# Redesigning a minibinder for a Pantoea antirestriction protein

The target is an antirestriction protein from Pantoea.

Target sequence: MQEMNQARFAEGDARMSFLPMLFSSDFLRSEVNVYHYAERFLEGYKGGFWEFVQLPNGGGFMQPPGKEYRFQNPENWTDMIVSAEAAGIILTALVLNHRSWMHSHHDQEELCAHFCERYEQLMVYADTHTEGGAVFRALD

Starting binder: MDKKETNKKLKKLVKLLKKLLKSDDDEDDDDLIEEIKELMSQVYDADPEDVIEFYKENIKDDVKGPNLTNIFYSISEKVAFARKRERRR

Co-folded model of the target and the binder:
């Protein structure tokens, strides 16, 4: 018997509903923030077609095109080469965290709780990932 | 929706999306977001081939706006999905 226990690219209906599933009613701003963080933190990022990755435990992340990136954030002393998957986990987690704070600050408790839940789901996946150490370092 | 109307709405949508991409993340842009969402819902009535053609003629080669390209891919997919759902009836 085979269980669904791996991350998977969203296709068809799942791809069409992915951003609202991940970001709720805040999905347009959140998508834009992910792209802004990619420009800011990924050396040589030139845009392209992103994959939407569904997680077995719920939630997901946006994965940038390409195979790998140099992730640089001088403010927390991070400078490392990561796969596009790890980059996507990092960027999505940064947005989920940032926007959860924004929602809390504006007394949007349901949105805040949603973003916190998606963040925790992503961190559970990251903890099992071979690049988990790099992900957690980038997010500290 | 005919091609002329589609092009008109997509040109306005691109203009608003460029404004959103330039805005500070901390700014209150709720009115801009709502205007964009309204235009997106109107474009869902467009012919998917007209949306793809618009992208190829007006967006594809914009090297200074890669994130606009990403957002437009998402819009194009939503239009194609909406047309598939309508045809299933």
């Amino acid at each position: 018997m085979q269980e669904m226990n791996q991350a998977r690219f969203a296709e068809g209906d799942a791809r069409m509903s992915f951003l609202p599933m991940l970001f709720s009613s805040d999905f347009l701003r959140s998508e834009v923030n992910v792209y802004h963080y990619a420009e800011r933190f990924l050396e040589g990022y030139k845009g392209g077609f992103w994959e939407f990755v569904q997680l077995p435990n719920g939630g997901g992340f946006m994965q940038p095109p390409g195979k790998e990136y140099r992730f640089q954030n001088p403010e927390n002393w991070t400078d490392m080469i990561v796969s596009a998957e790890a980059a996507g986990i990092i960027l999505t987690a940064l947005v989920l965290n940032h926007r959860s704070w924004m929602h809390s600050h504006h007394d949007q408790e349901e949105l805040c709780a949603h973003f916190c839940e998606r963040y925790e789901q992503l961190m559970v996946y990251a903890d099992t990932h071979t690049e988990g150490g790099a992900v957690f370092r980038a997010l500290d | 929706m005919d091609k002329k109307e589609t092009n008109k709405k997509l040109k306005k949508l691109v203009k608003l999306l460029k404004k959103l991409l330039k805005s500070d993340d901390d700014e209150d842009d709720d009115d801009l977001i709502e205007e964009i969402k309204e235009l997106m819902s109107q474009v869902y009535d467009a012919d998917p081939e007209d949306v793809i053609e618009f992208y190829k003629e007006n967006i594809k080669d914009d090297v200074k706006g890669p994130n606009l390209t990403n957002i437009f891919y998402s819009i194009s997919e939503k239009v194609a999905f909406a047309r598939k759902r309508e045809r299933r009836r």

Every structure and outcome here is a computational prediction, with no laboratory measurement behind it.

## Design 1: Ile36Met and Phe81Met

Q: The binder with Ile36Met and Phe81Met beats our reference, the starting design. Agree or disagree?

A: Disagree; predicted binding is about equal, so the reference stays. In helix 2, Met36 rests against target Leu28 as isoleucine did. In helix 4, Met81 keeps target Met16 and trades Asp13 for Gly12. Flexible, nonpolar methionine seems an adequate substitute at both sites.

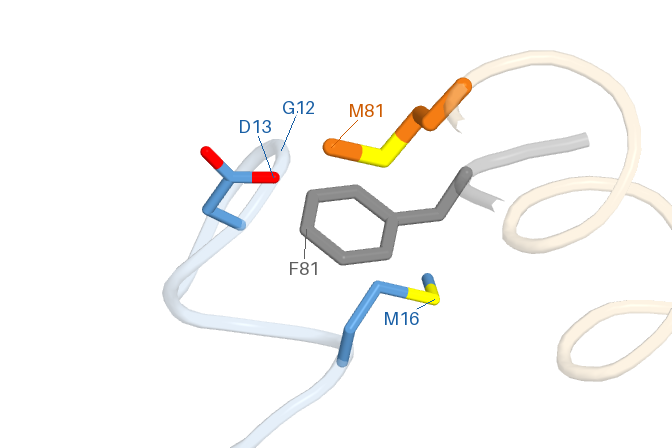
Phe81Met beside target Gly12, Asp13 and Met16, with the old side chain gray, the new one orange and target residues blue. The close-ups each come from a single predicted structure, whose polar contacts are dashed; the text goes by what most predictions agree on, which may be fewer bonds.

## Design 2: Tyr73Phe and Phe81Leu

Q: Imagine a binder differing from the reference only by Tyr73Phe and Phe81Leu. How does its affinity compare?

A: Predicted affinity is comparable, and neither helix 4 change is kept. Phe73 still meets target Phe49, suggesting the hydroxyl is dispensable. Leu81 lets go of target Asp13 but retains Met16.

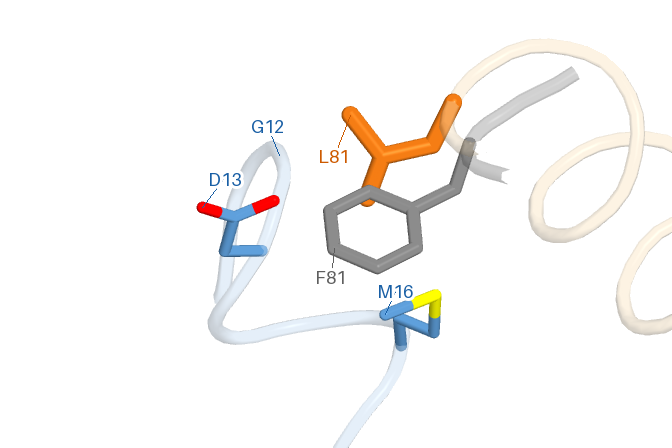
Phe81Leu with target Gly12, Asp13 and Met16.

## Design 3: Asn67His

Q: What does Asn67His do to binding?

A: Nothing notable in the prediction, so the reference stands. Asn67, in helix 4, hydrogen-bonds to target Glu39, Tyr45 and the Tyr35 backbone. Histidine keeps only the Glu39 bond and leans on target His36. A new salt bridge from binder Arg85 to target Asp13 may help compensate.

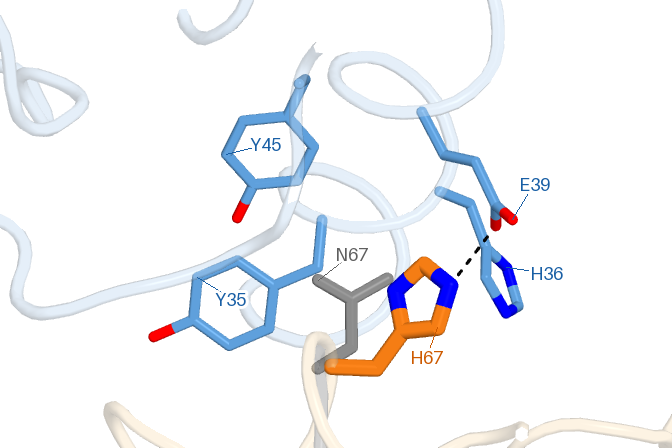
Asn67His among target Tyr35, His36, Glu39 and Tyr45.

## Design 4: Ile33Leu and Ile36Leu

Q: Gain, loss or no change from Ile33Leu with Ile36Leu?

A: No real change is predicted, and we keep the isoleucines. Both sit in helix 2 against target Leu28, with Ile33 also reaching target Arg29. The differently branched leucines only graze Leu28, a loss perhaps offset by added contacts from binder Asp25.

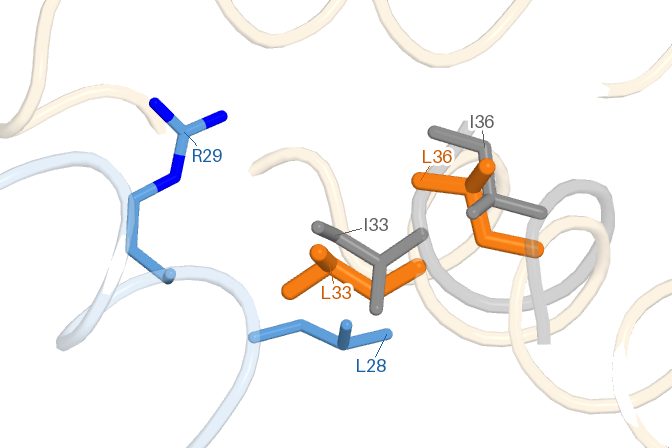
Ile33Leu and Ile36Leu with target Leu28 and Arg29.

## Design 5: Leu21Val and Asn67Glu

Q: Do Leu21Val and Asn67Glu cost us anything?

A: No cost; modelled binding holds, though neither is adopted. In helix 1, the shorter Val21 loses leucine's contacts with target Val32 and His36. Glu67 gives up asparagine's hydrogen bonds and puts a negative charge near target Glu39. These contacts look poorer and do not explain the tie.

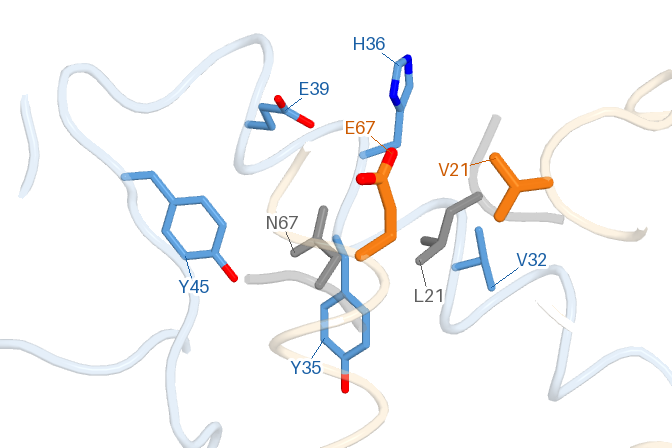
Asn67Glu and Leu21Val with target Val32, Tyr35, His36, Glu39 and Tyr45.

## Design 6: Gly65Tyr

Q: I'm curious: does Gly65Tyr leave the target bound more firmly?

A: Yes, more firmly by prediction, and this becomes the reference. Neither residue at this loop position makes a lasting target contact, so contacts offer no explanation. Replacing flexible glycine might steady the approach to helix 4.

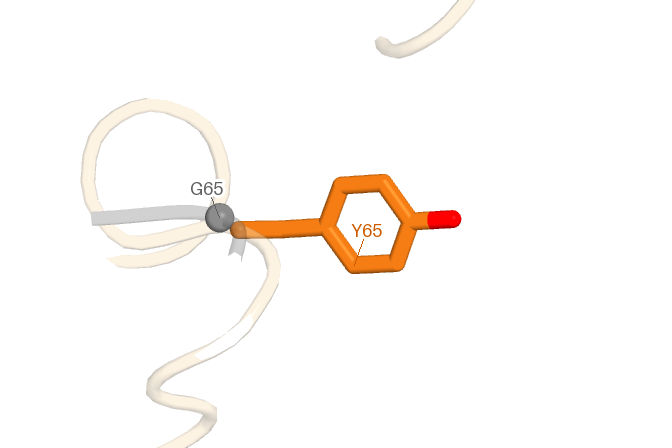
Gly65Tyr, with no target residue near enough to draw.

## Design 7: Asp26Phe

Q: Asp26Phe makes a better binder than our new reference. Agree or disagree?

A: Disagree; it is predicted to bind worse and is dropped. Loop residue Asp26 hydrogen-bonds to target His98, whereas phenylalanine lies against target Asn33 and His36. Binder Ser23, Asp24 and Asp25 all lose their bonds to target Arg29, suggesting that the ring disturbs a polar network.

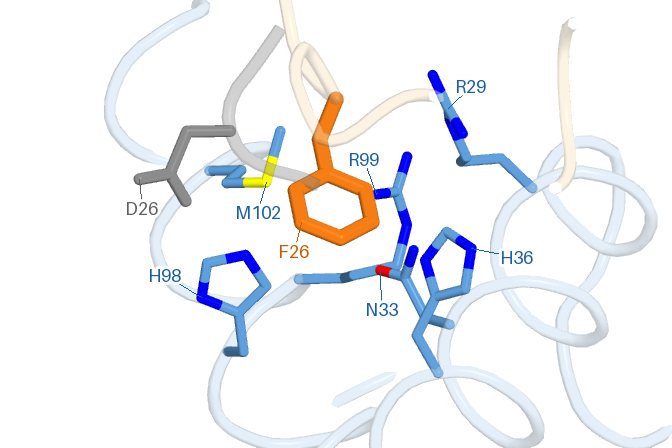
Asp26Phe with target residues including Arg29, Asn33, His36 and His98.

## Design 8: Asn67Leu and Tyr73Met

Q: Picture the reference with just Asn67Leu and Tyr73Met. How does affinity compare?

A: Computed affinity is roughly unchanged, so neither is kept. The binder shifts on the target. Leu67 cannot make asparagine's side-chain hydrogen bonds but nestles against target Glu31 and Tyr35, while Met73 preserves the contact with target Phe49. New packing may balance the lost bonds.

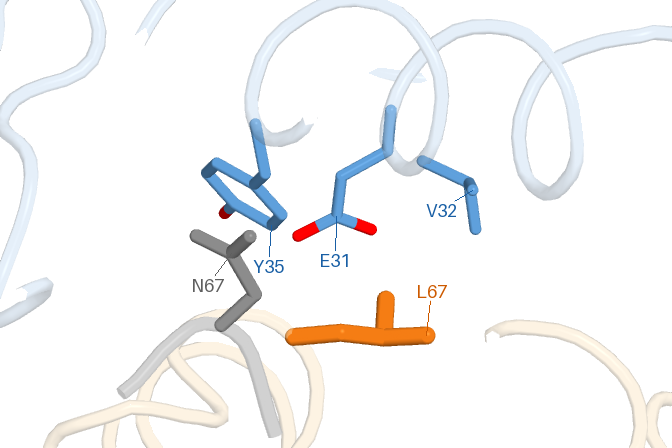
Asn67Leu near target Glu31, Val32 and Tyr35, with the old binder overlaid on the new pose.

## Design 9: Leu20Arg and Glu27Val

Q: What do Leu20Arg and Glu27Val do to binding?

A: They greatly weaken predicted binding and are discarded. In the reference, Leu20 of helix 1 presses against target Arg29 and Val32, while loop residue Glu27 just brushes Arg29. The variant cannot be placed reliably. Adding positive charge and removing negative charge near an arginine could be unfavorable, but we cannot separate the two changes.

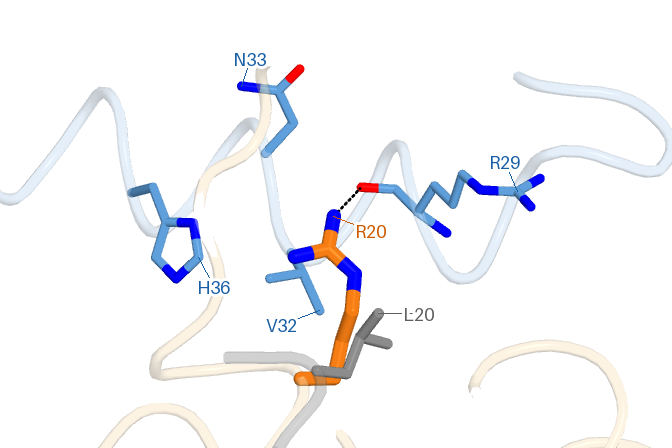
Leu20Arg with target Arg29, Val32, Asn33 and His36.

## Design 10: Lys37Asn

Q: Gain, loss or no change from Lys37Asn?

A: Essentially no change in the model; lysine stays. From helix 2, it touches target Phe27 and hydrogen-bonds to the Ser25 backbone. The shorter asparagine only skims target Leu28, so lysine's reach appears dispensable.

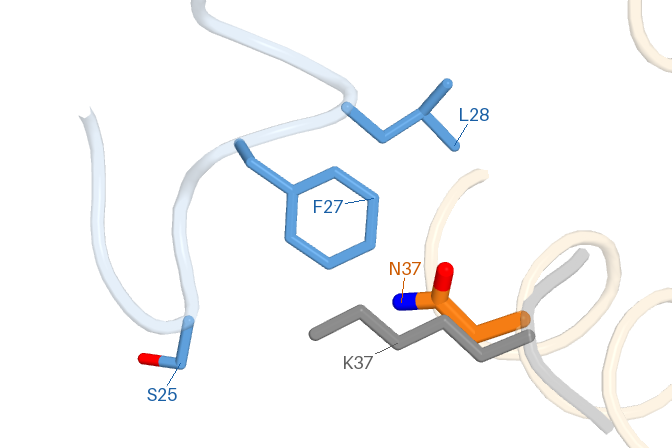
Lys37Asn beside target Ser25, Phe27 and Leu28.

## Design 11: Ile33Phe

Q: Does Ile33Phe cost us any binding?

A: No; predicted binding holds, and so does the reference. Position 33 moves its contact from target Leu28 to Arg29. That arginine loses salt bridges to binder Asp25 and Asp29 but gains one to Asp28, suggesting the acidic loop can adapt.

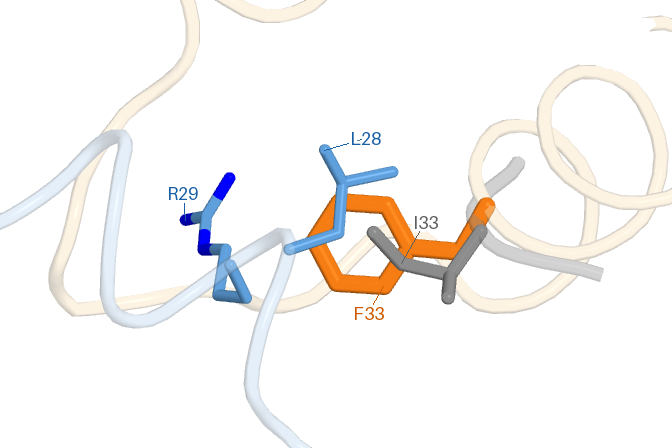
Ile33Phe with target Leu28 and Arg29.

## Design 12: Asp25Gly

Q: What is your sense of Asp25Gly: is the target held more firmly?

A: No, about as firmly in the prediction, and we keep aspartate. Its salt bridge to target Arg29 and hydrogen bonds to Asn33 and His36 give way to backbone bonds with target Arg29 and Arg99. Binder Asp30 also picks up target Arg29, which may cover the loss.

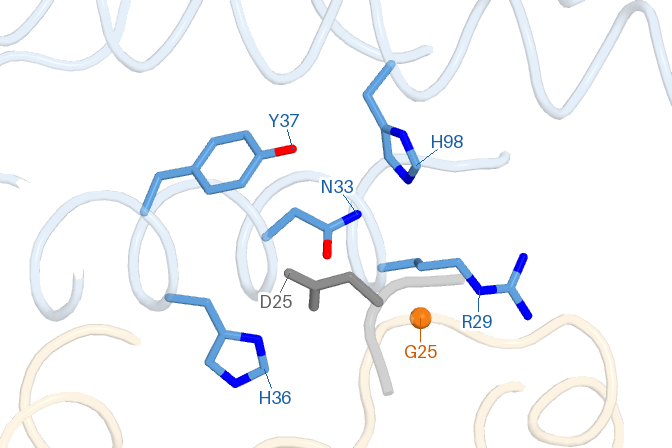
Asp25Gly amid target Arg29, Asn33, His36, Tyr37 and His98.

## Design 13: Leu21Ser and Asn70Ile

Q: Leu21Ser with Asn70Ile improves on the reference. Agree or disagree?

A: Disagree; predicted binding is far worse, and both are dropped. Leu21 normally contacts target Val32 and His36, while Asn70 in helix 4 touches target Tyr35 and hydrogen-bonds to Tyr45 and the Gly48 backbone. No trustworthy complex emerges for the variant. Serine removes nonpolar bulk and isoleucine removes a hydrogen-bonding amide; either or both could be responsible.

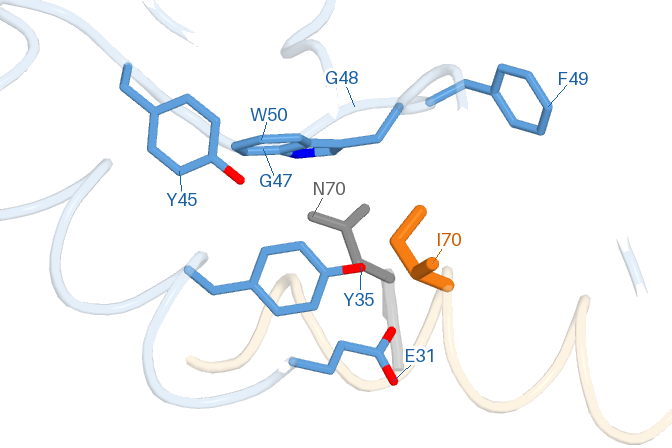
Asn70Ile overlaid on the earlier pose, near target residues including Tyr35, Tyr45 and Gly48.

## Design 14: Asp29Leu and Asn67His

Q: Suppose we add only Asp29Leu and Asn67His. How does affinity compare?

A: Predicted affinity is higher, and both enter the reference. In the loop, Leu29 replaces a salt bridge to target Arg29 with packing, which arginine's long side chain allows. His67 keeps the hydrogen bonds to target Glu39 and Tyr45 and adds packing against Tyr45. Asn67His alone made little difference earlier, which hints at Leu29 or the combination, but that comparison lacked Tyr65.

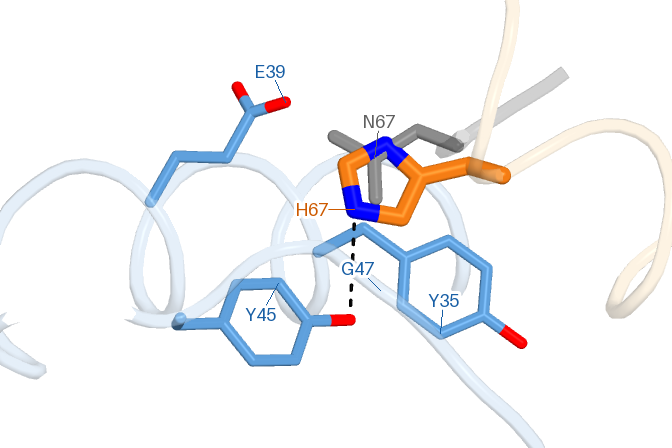
Asn67His with target Tyr35, Glu39, Tyr45 and Gly47.

## Design 15: Arg87Lys

Q: What does Arg87Lys do to binding?

A: It weakens modelled binding, so arginine stays. Both side chains are positive, and neither engages the target steadily from this helix 4 site. Contacts are even gained elsewhere, leaving the loss unexplained.

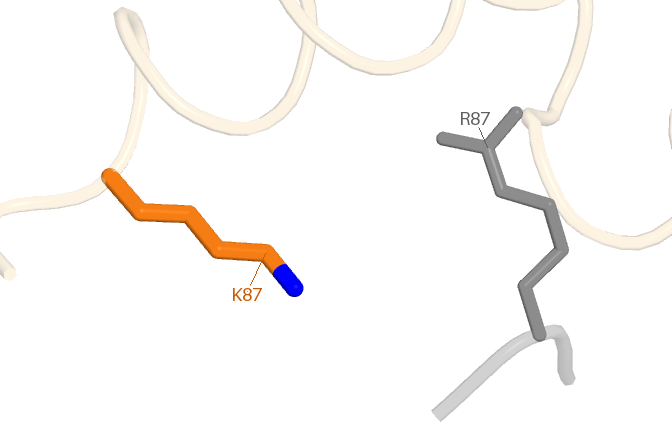
Arg87Lys, with the old binder overlaid on the new pose and no target residue near enough to draw.

## Design 16: Ser74Val and Lys84Arg

Q: Gain, loss or no change from Ser74Val with Lys84Arg?

A: A predicted gain, and both helix 4 changes are kept. Val74 exchanges serine's hydrogen bond to target Glu31 for nonpolar contact with Pro20 and Phe27. Arg84 loses lysine's salt bridge to target Glu11. The binder repositions, bringing its His67 against target Glu31. Valine's fit to a hydrophobic patch is a plausible cause, though neither change is tested alone.

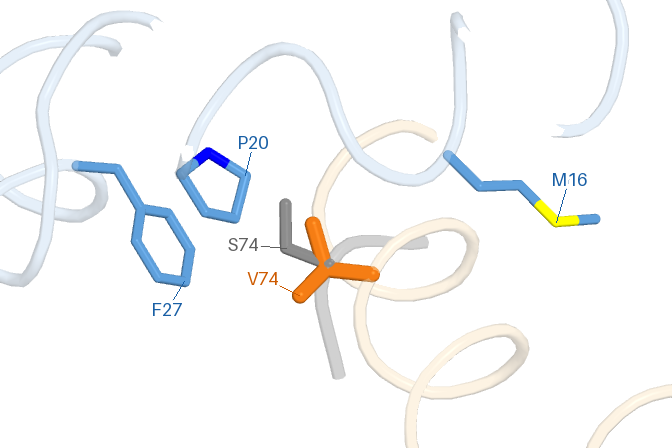
Ser74Val near target Met16, Pro20 and Phe27, with the old binder overlaid on the new pose.

## What this target wants

Design 16 is the best overall, predicted to bind far better than the start. It carries Asp29Leu, Gly65Tyr, Asn67His, Ser74Val and Lys84Arg.

Final binder: MDKKETNKKLKKLVKLLKKLLKSDDDEDLDDLIEEIKELMSQVYDADPEDVIEFYKENIKDDVKYPHLTNIFYVISEKVAFARRRERRR

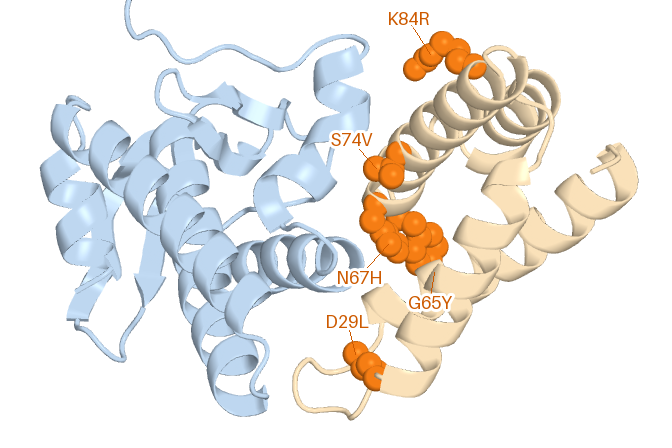
The final complex, with the target pale blue, the binder pale orange and changed side chains as orange spheres.

The predictions favor nonpolar side chains over the target's hydrophobic surface. In the confidently modelled final complex, binder Leu20, Ile33, Ile36, Met40 and Ile71 surround target Leu28. Binder Leu21 covers target Val32 and Tyr35, binder Val74 meets target Pro20 and Phe27, and binder Leu29 lies against target Arg29. Polar side chains complete the interface: binder Asp25 hydrogen-bonds to target Asn33 and His98, and binder Asn70 to target Glu31 and Tyr35.

Binder positions 33, 36, 73 and 81 accept the nonpolar alternatives tried, and 25, 37 and 67 are also forgiving. The predictions favor Tyr65 and Arg87 despite their lack of steady target contact. They disfavor phenylalanine in place of Asp26 and, most strongly, the pairs Leu20Arg with Glu27Val and Leu21Ser with Asn70Ile, so the cautious choice is to keep 20 and 21 nonpolar, 27 acidic and 70 able to hydrogen-bond.